Designing a minibinder against a Puniceispirillum protein-tyrosine-phosphatase

The target is a protein-tyrosine-phosphatase from Puniceispirillum, possibly a single domain of the full protein.

Target sequence: MSIDKPFWNRLDIASLDGADKTGNLGAVLLASCPGLRAHSTATDSDIKDDVERLAAAGADFVLSLIEADDRTRLGVTALDDMIAAVGLENASFPIRDHGVPPKEQTTELEQLLDGVEARIRNGKTIVIHCQAGLGRTGMIAGILLRRFGIDGETAIKTIRQIRLGSIETSAQEDFVKGWG

The site is mostly loops. A stretch from L164 to T169 offers a hydrophobic side chain, backbone groups and the acidic E168, flanked by the helical residues R160, S170 and E173. Other target loops supply D97, H98, A132 and L134.

Starting binder, 63 residues: MSNEKLSEKEVEFRLKRMKEVAGNLEILDYMVSREENNKSFQEYLKKNPEAKKEFEELKKKLQ

Co-folded model of the target and the binder:
């Protein structure tokens, strides 16, 4: 048995009834921010260790949802450099903690998710993370499931079964249900 | 303490979420601790004895 429990949960879209299974589907890892430890800010050593654990789990791409202020507060300003150092691609789409993407960024979000979806359909494993990996992460994973043809209520239920506590606010729940 | 302003509907939504995850003490502890540090949530509890009772019962599970 592993001494360390993964800080992520795995979502296999290929295993979901009703999902559009076109392509060779990779996986999604729903994660807390690499490097976080209870009651402390991250150290560079902790970030490196956690990013290496994601790579060892087969990750190919990391989507970060934390804001610049979160990165400073959490001590993870080196995160992007650490991700690049292990050969993983990444992108950032900052979302306010407890919030939803602003309407002005809908086109940018759709274009980002087009790229994420294309990677999944090409067998790539995608990490989505925020701070705790629950609210913002669950919301974005939920709308990703909507893009694969799963209705909003089922997407929310599925994400919460995969990572208990996901989708933390009513606004985030409404965002998933109203997507489209 | 967090200054996030919460509607009455949102506080009740979060209480419902806590009850739904109460079987997992790690997640419950995370949610309870977060809202104990939220001024707006705590102000709602002061005004709503039933909600306060529910929150205190959830906290007892963490003992």
């Amino acid at each position: 048995m592993s001494i360390d429990k993964p800080f992520w949960n795995r979502l296999d879209i290929a295993s979901l009834d009703g999902a559009d299974k076109t392509g060779n589907l990779g996986a999604v890892l729903l994660a807390s921010c690499p490097g976080l430890r209870a009651h402390s800010t991250a150290t560079d050593s902790d970030i490196k260790d956690d990013v290496e654990r994601l790579a060892a789990a087969g990750a190919d791409f990391v989507l970060s949802l934390i804001e610049a202020d979160d990165r400073t507060r959490l001590g993870v300003t080196a995160l992007d450099d650490m991700i690049a150092a292990v050969g993983l691609e990444n992108a950032s789409f900052p979302i306010r903690d407890h919030g939803v993407p602003p309407k002005e960024q809908t086109t940018e979000l759709e274009q980002l998710l087009d790229g994420v979806e294309a990677r999944i359909r090409n067998g790539k494993t995608i990490v989505i993370h925020c701070q705790a990996g629950l609210g913002r992460t669950g919301m974005i994973a939920g709308i990703l499931l909507r893009r694969f043809g799963i209705d909003g209520e089922t997407a929310i239920k599925t994400i919460r079964q995969i990572r208990l506590g996901s989708i933390e606010t009513s606004a985030q729940e409404d965002f998933v249900k109203g997507w489209g | 303490m967090s200054n996030e302003k919460l509607s009455e509907k949102e506080v009740e939504f979060r209480l419902k979420r806590m009850k739904e995850v109460a079987g997992n003490l790690e997640i419950l502890d995370y949610m309870v601790s977060r809202e104990e540090n939220n001024k707006s949530f705590q102000e709602y509890l002061k005004k709503n004895p039933e909600a306060k009772k529910e929150f205190e019962e959830l906290k007892k599970k963490l003992q």

All structures and binding effects here are predicted by computation, and none is measured.

The binder's first helix sets E10 and F13 against target T169 and S170, and R17 against target R160. Binder V21, N24 and I27 gather around target L164, while binder Y30 and R34, on the second helix, engage target E168. Every mutation is in the binder, and each mutant is compared with the template, the best design so far.

What happens with E to R at position 4, V to A at position 21 and R to I at position 34? The mutant ranks far worse. In the template, E4 hydrogen-bonds to target H98, V21 touches target L164, and R34 forms a salt bridge with target E168. The mutant cannot be placed reliably, so the costliest change is unknown.

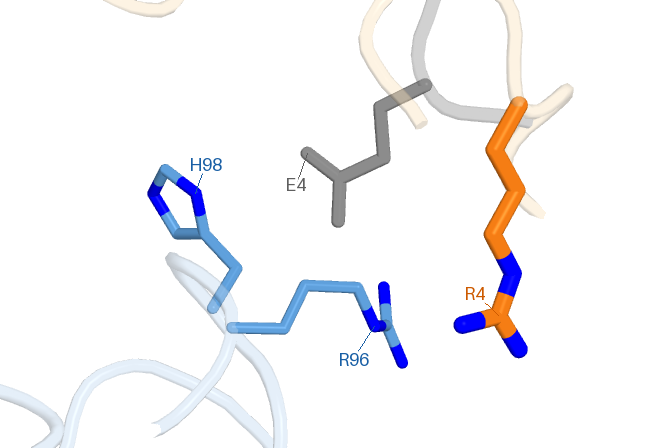
E to R at position 4 near target R96 and H98, with the old side chain gray, the new orange and target residues blue. The close-ups each come from a single predicted structure, whose polar contacts are dashed; a bond that most other predictions lack is treated as absent in the text.

How about E to Y at position 10, F to Y at position 13 and N to A at position 24? These are predicted to be very damaging. No dependable complex emerges, but the mutations may disturb the hydrogen bonds from binder E10 to target S170 and the packing beside them.

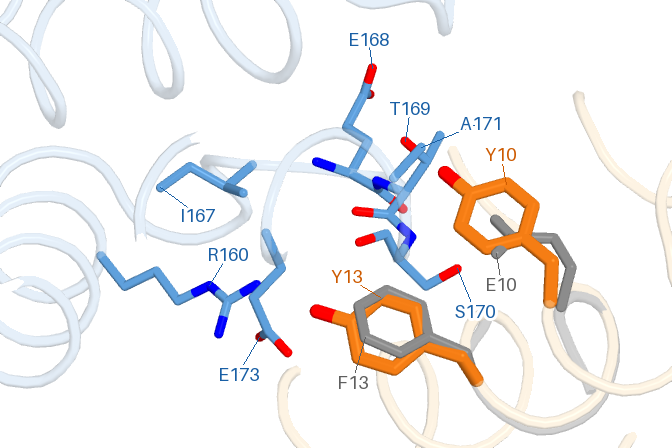
E to Y at position 10 and F to Y at position 13, overlaid on the template pose near target T169, S170 and E173.

And R to K at position 14, M to V at position 31 and R to Y at position 34? This mutant ranks much worse. The tyrosine still touches target H98 but cannot form the salt bridge, the shorter valine loses target G165, and the lysine finds no lasting partner. Binder E4 also releases target H98.

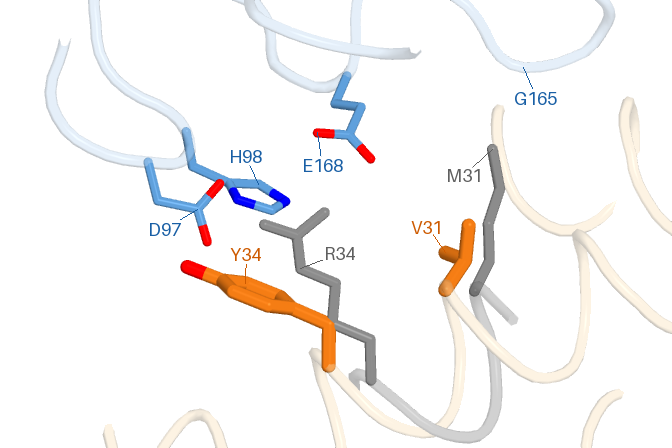
R to Y at position 34 and M to V at position 31, with target H98, G165 and E168.

What follows from E to I at position 10, F to M at position 13 and M to F at position 31? They are predicted to destabilize the complex greatly. The binder sits differently: positions 10 and 13 disengage, and its F31 meets target F175, G178 and W179, outside the original site.

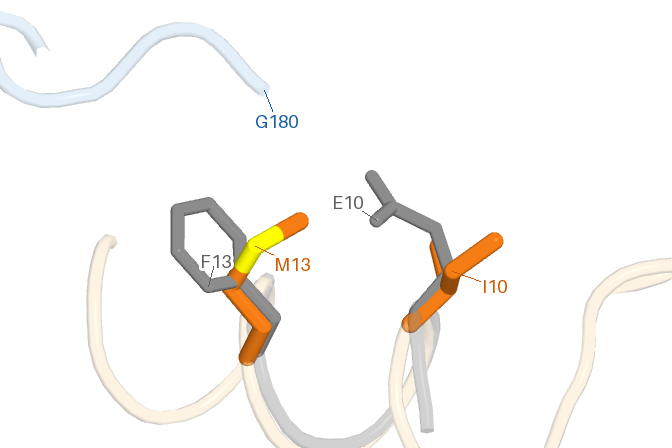
F to M at position 13 and E to I at position 10, with the template overlaid on the mutant pose and target G180 drawn.

How do E to H at position 10 and I to H at position 27 fare? Together they rank far worse. Binder H27 gains a hydrogen bond to the backbone of target L164, but binder H10 only grazes target S170, and binder E4 and N24 lose their contacts. The losses seem to outweigh the gains.

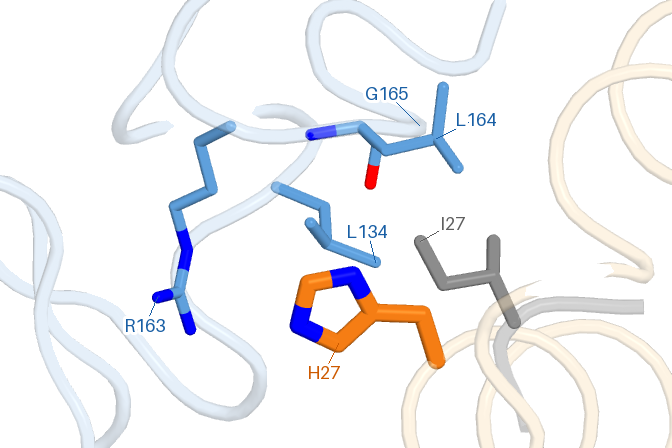
I to H at position 27, with target L134, R163 and L164.

What of E to Y at position 4, F to H at position 13 and I to T at position 27? The set is predicted to be highly damaging, and its placement is uncertain. Smaller, more polar side chains may poorly replace binder F13 and I27, which cover target T169 and L164 respectively.

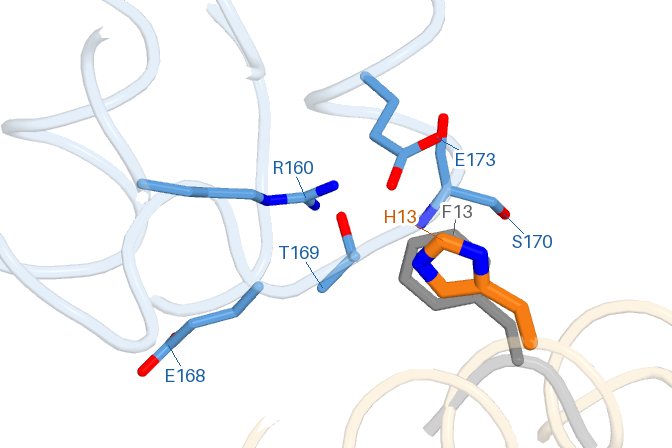
F to H at position 13, with target T169, S170 and E173.

Suppose we pair E to Y at position 10 with Y to E at position 30? The result ranks much worse, with no trustworthy geometry. Binder Y30 normally rests on target A132 and L134 and hydrogen-bonds to target E168. Glutamate would remove that ring and could repel the target's acid.

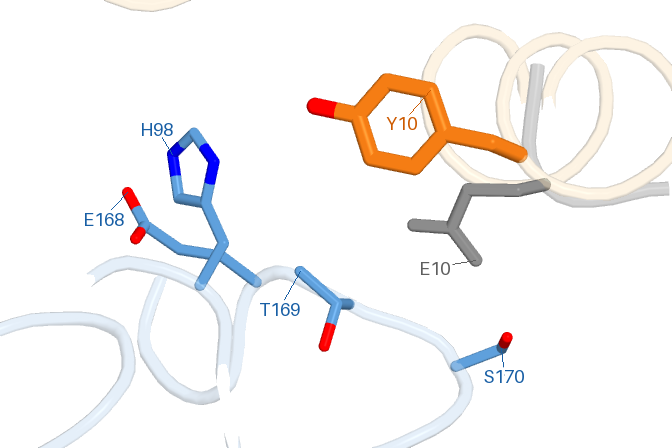
E to Y at position 10, overlaid on the template pose near target T169 and S170.

What comes of R to N at position 14, E to R at position 26 and R to Q at position 34? They are predicted to destabilize the complex severely. The arrangement is unresolved, but both template salt bridges lose a partner: binder E26 with target K5, and binder R34 with target E168.

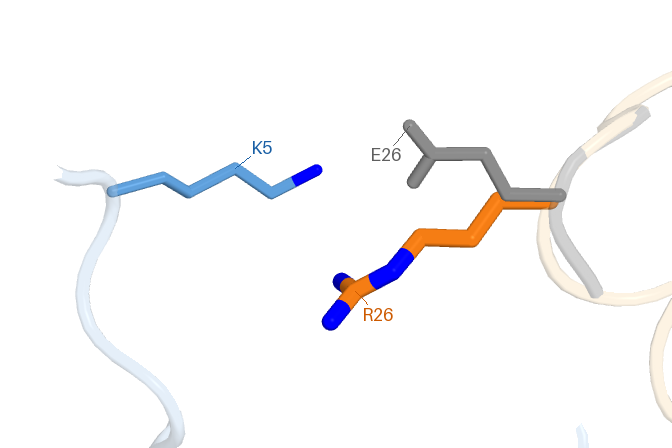
E to R at position 26, overlaid on the template pose near target K5.

How about M to F at position 31 with R to E at position 34? This mutant ranks better and becomes the template. Binder F31 covers target E168 as well as G165, and binder R17 gains hydrogen bonds to the target backbone at G165, S166 and I167. These gains may offset losing the salt bridge and placing binder E34 near the like-charged target D97, though neither mutation can be credited alone.

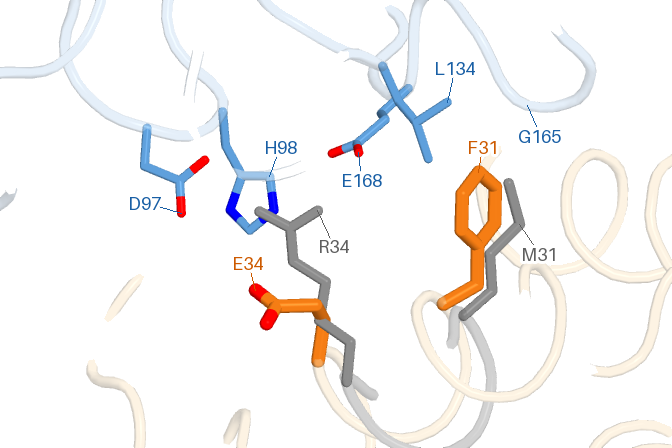
R to E at position 34 and M to F at position 31, with target D97, G165 and E168.

What happens with E to R at position 10, F to L at position 13 and E to S at position 34? The combination is predicted to be very damaging. Without a reliable structure, we can only suspect the charge reversal beside target S170 or the missing ring against target T169 and E173.

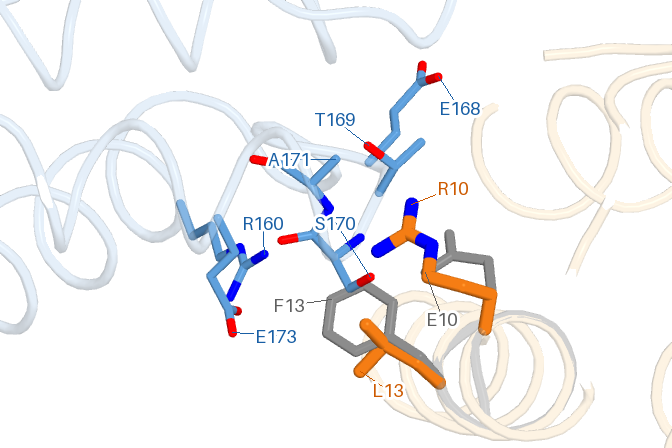
F to L at position 13 and E to R at position 10, overlaid on the template pose near target T169, S170 and E173.

And E to D at position 10, E to D at position 26 and F to E at position 31? This mutant ranks far worse and has no clear placement. The shorter acids may fall short of target S170 and K5, while binder E31 would put negative charge where a ring meets target E168.

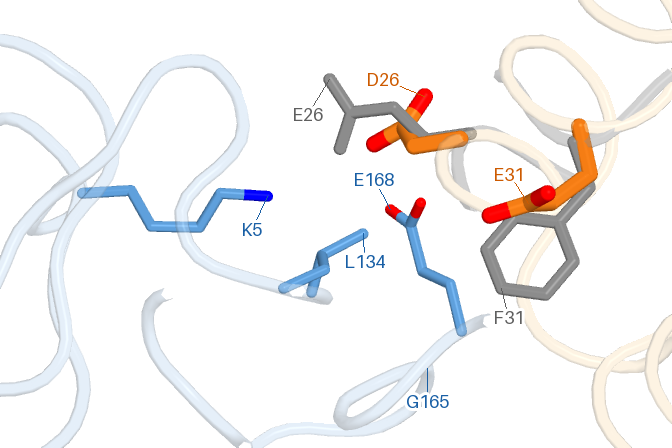
F to E at position 31 and E to D at position 26, overlaid on the template pose near target K5, G165 and E168.

Where do F to K at position 13, E to V at position 20 and E to S at position 26 lead? They are predicted to destabilize the complex strongly, leaving its geometry uncertain. Binder E20 has no persistent contact, so losing the ring at 13 or the salt bridge to target K5 seems the likelier cause.

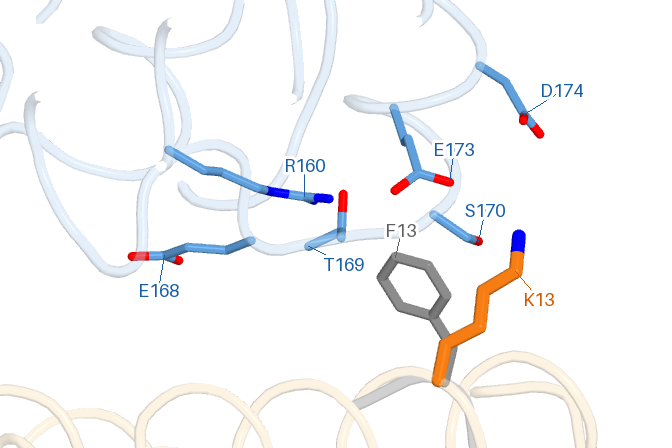
F to K at position 13, overlaid on the template pose near target T169, S170 and E173.

What do two charge reversals do, E to R at position 10 and E to K at position 20? They rank much worse, with no credible complex. Arginine may fit poorly where glutamate hydrogen-bonds to target S170, although the overall shift in charge could also matter.

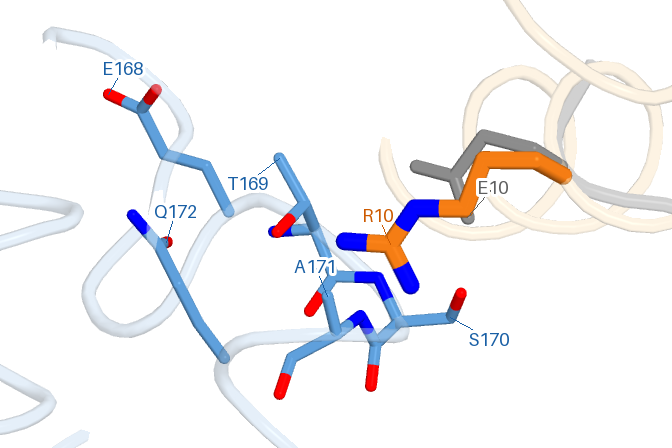
E to R at position 10, overlaid on the template pose near target T169 and S170.

How do R to M at position 17, V to L at position 21 and E to Q at position 34 fare? They are predicted to be severely damaging. Methionine cannot reproduce arginine's hydrogen bonds to the target backbone, and leucine adds bulk beside target L164, but with no dependable structure the cause stays open.

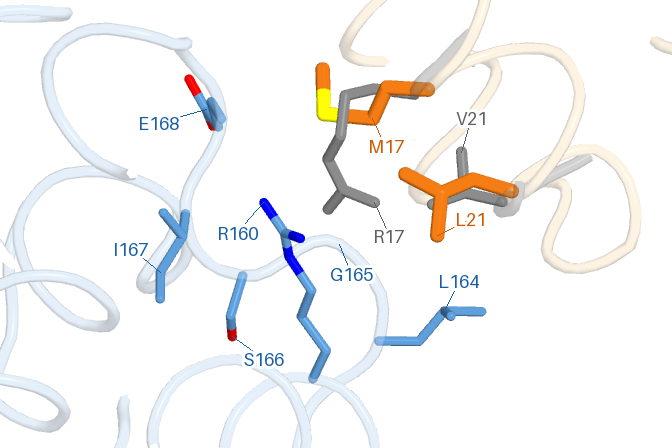
R to M at position 17 and V to L at position 21, overlaid on the template pose near target R160, L164 and G165.

What of R to M at position 17, E to W at position 35 and K to P at position 39? These are predicted to be advantageous, and all are carried forward. Binder M17 lies against target R160 and G165 without arginine's charge repulsion. Binder W35 makes a new contact with target H98, while binder P39, in the third helix, has no lasting contact. The added packing may compensate for hydrogen bonds lost at binder positions 4, 10 and 17. Since the previous mutant also carries M17, the accompanying mutations evidently matter.

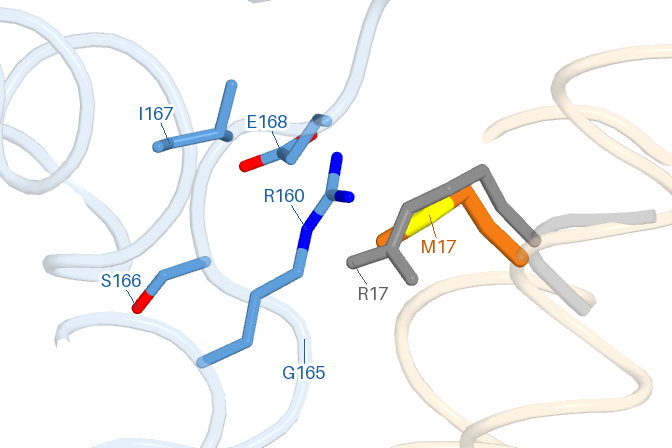
R to M at position 17, with target R160, G165 and S166.

This mutant is the best design overall and ranks far better than the start. It carries M17, F31, E34, W35 and P39.

Final sequence: MSNEKLSEKEVEFRLKMMKEVAGNLEILDYFVSEWENNPSFQEYLKKNPEAKKEFEELKKKLQ

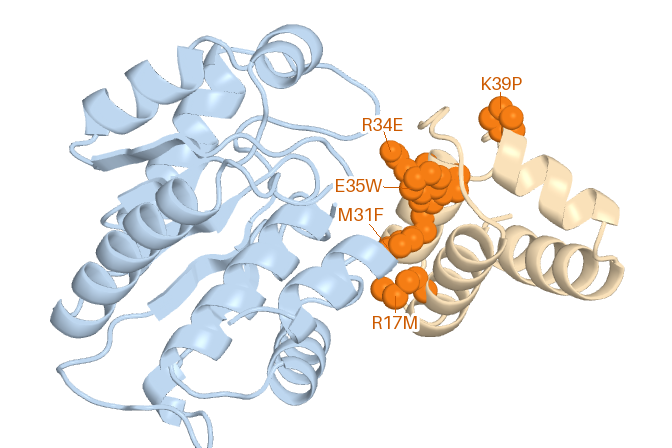
The whole final complex, with the target pale blue, the binder pale orange and side chains that differ from the start as orange spheres.

So what does this target want? The predictions favor aromatic side chains across the site: binder F13 on target E168, T169, S170 and E173; binder Y30 on target A132 and L134, hydrogen-bonded to target E168; binder F31 on target G165 and E168; and binder W35 on target H98. They also favor keeping binder V21 and N24 against target L164. In the final combination, they accommodate neutral M17 beside target R160, and binder E34 hydrogen-bonded to target H98 despite the nearby acid.

The predictions disfavor every mutant that replaces binder E10, F13 or E26, although the final contacts do not explain a need for either glutamate. They also argue against acids at binder positions 30 and 31, near target E168. Because no mutation is tested alone, these preferences describe combinations more securely than single residues.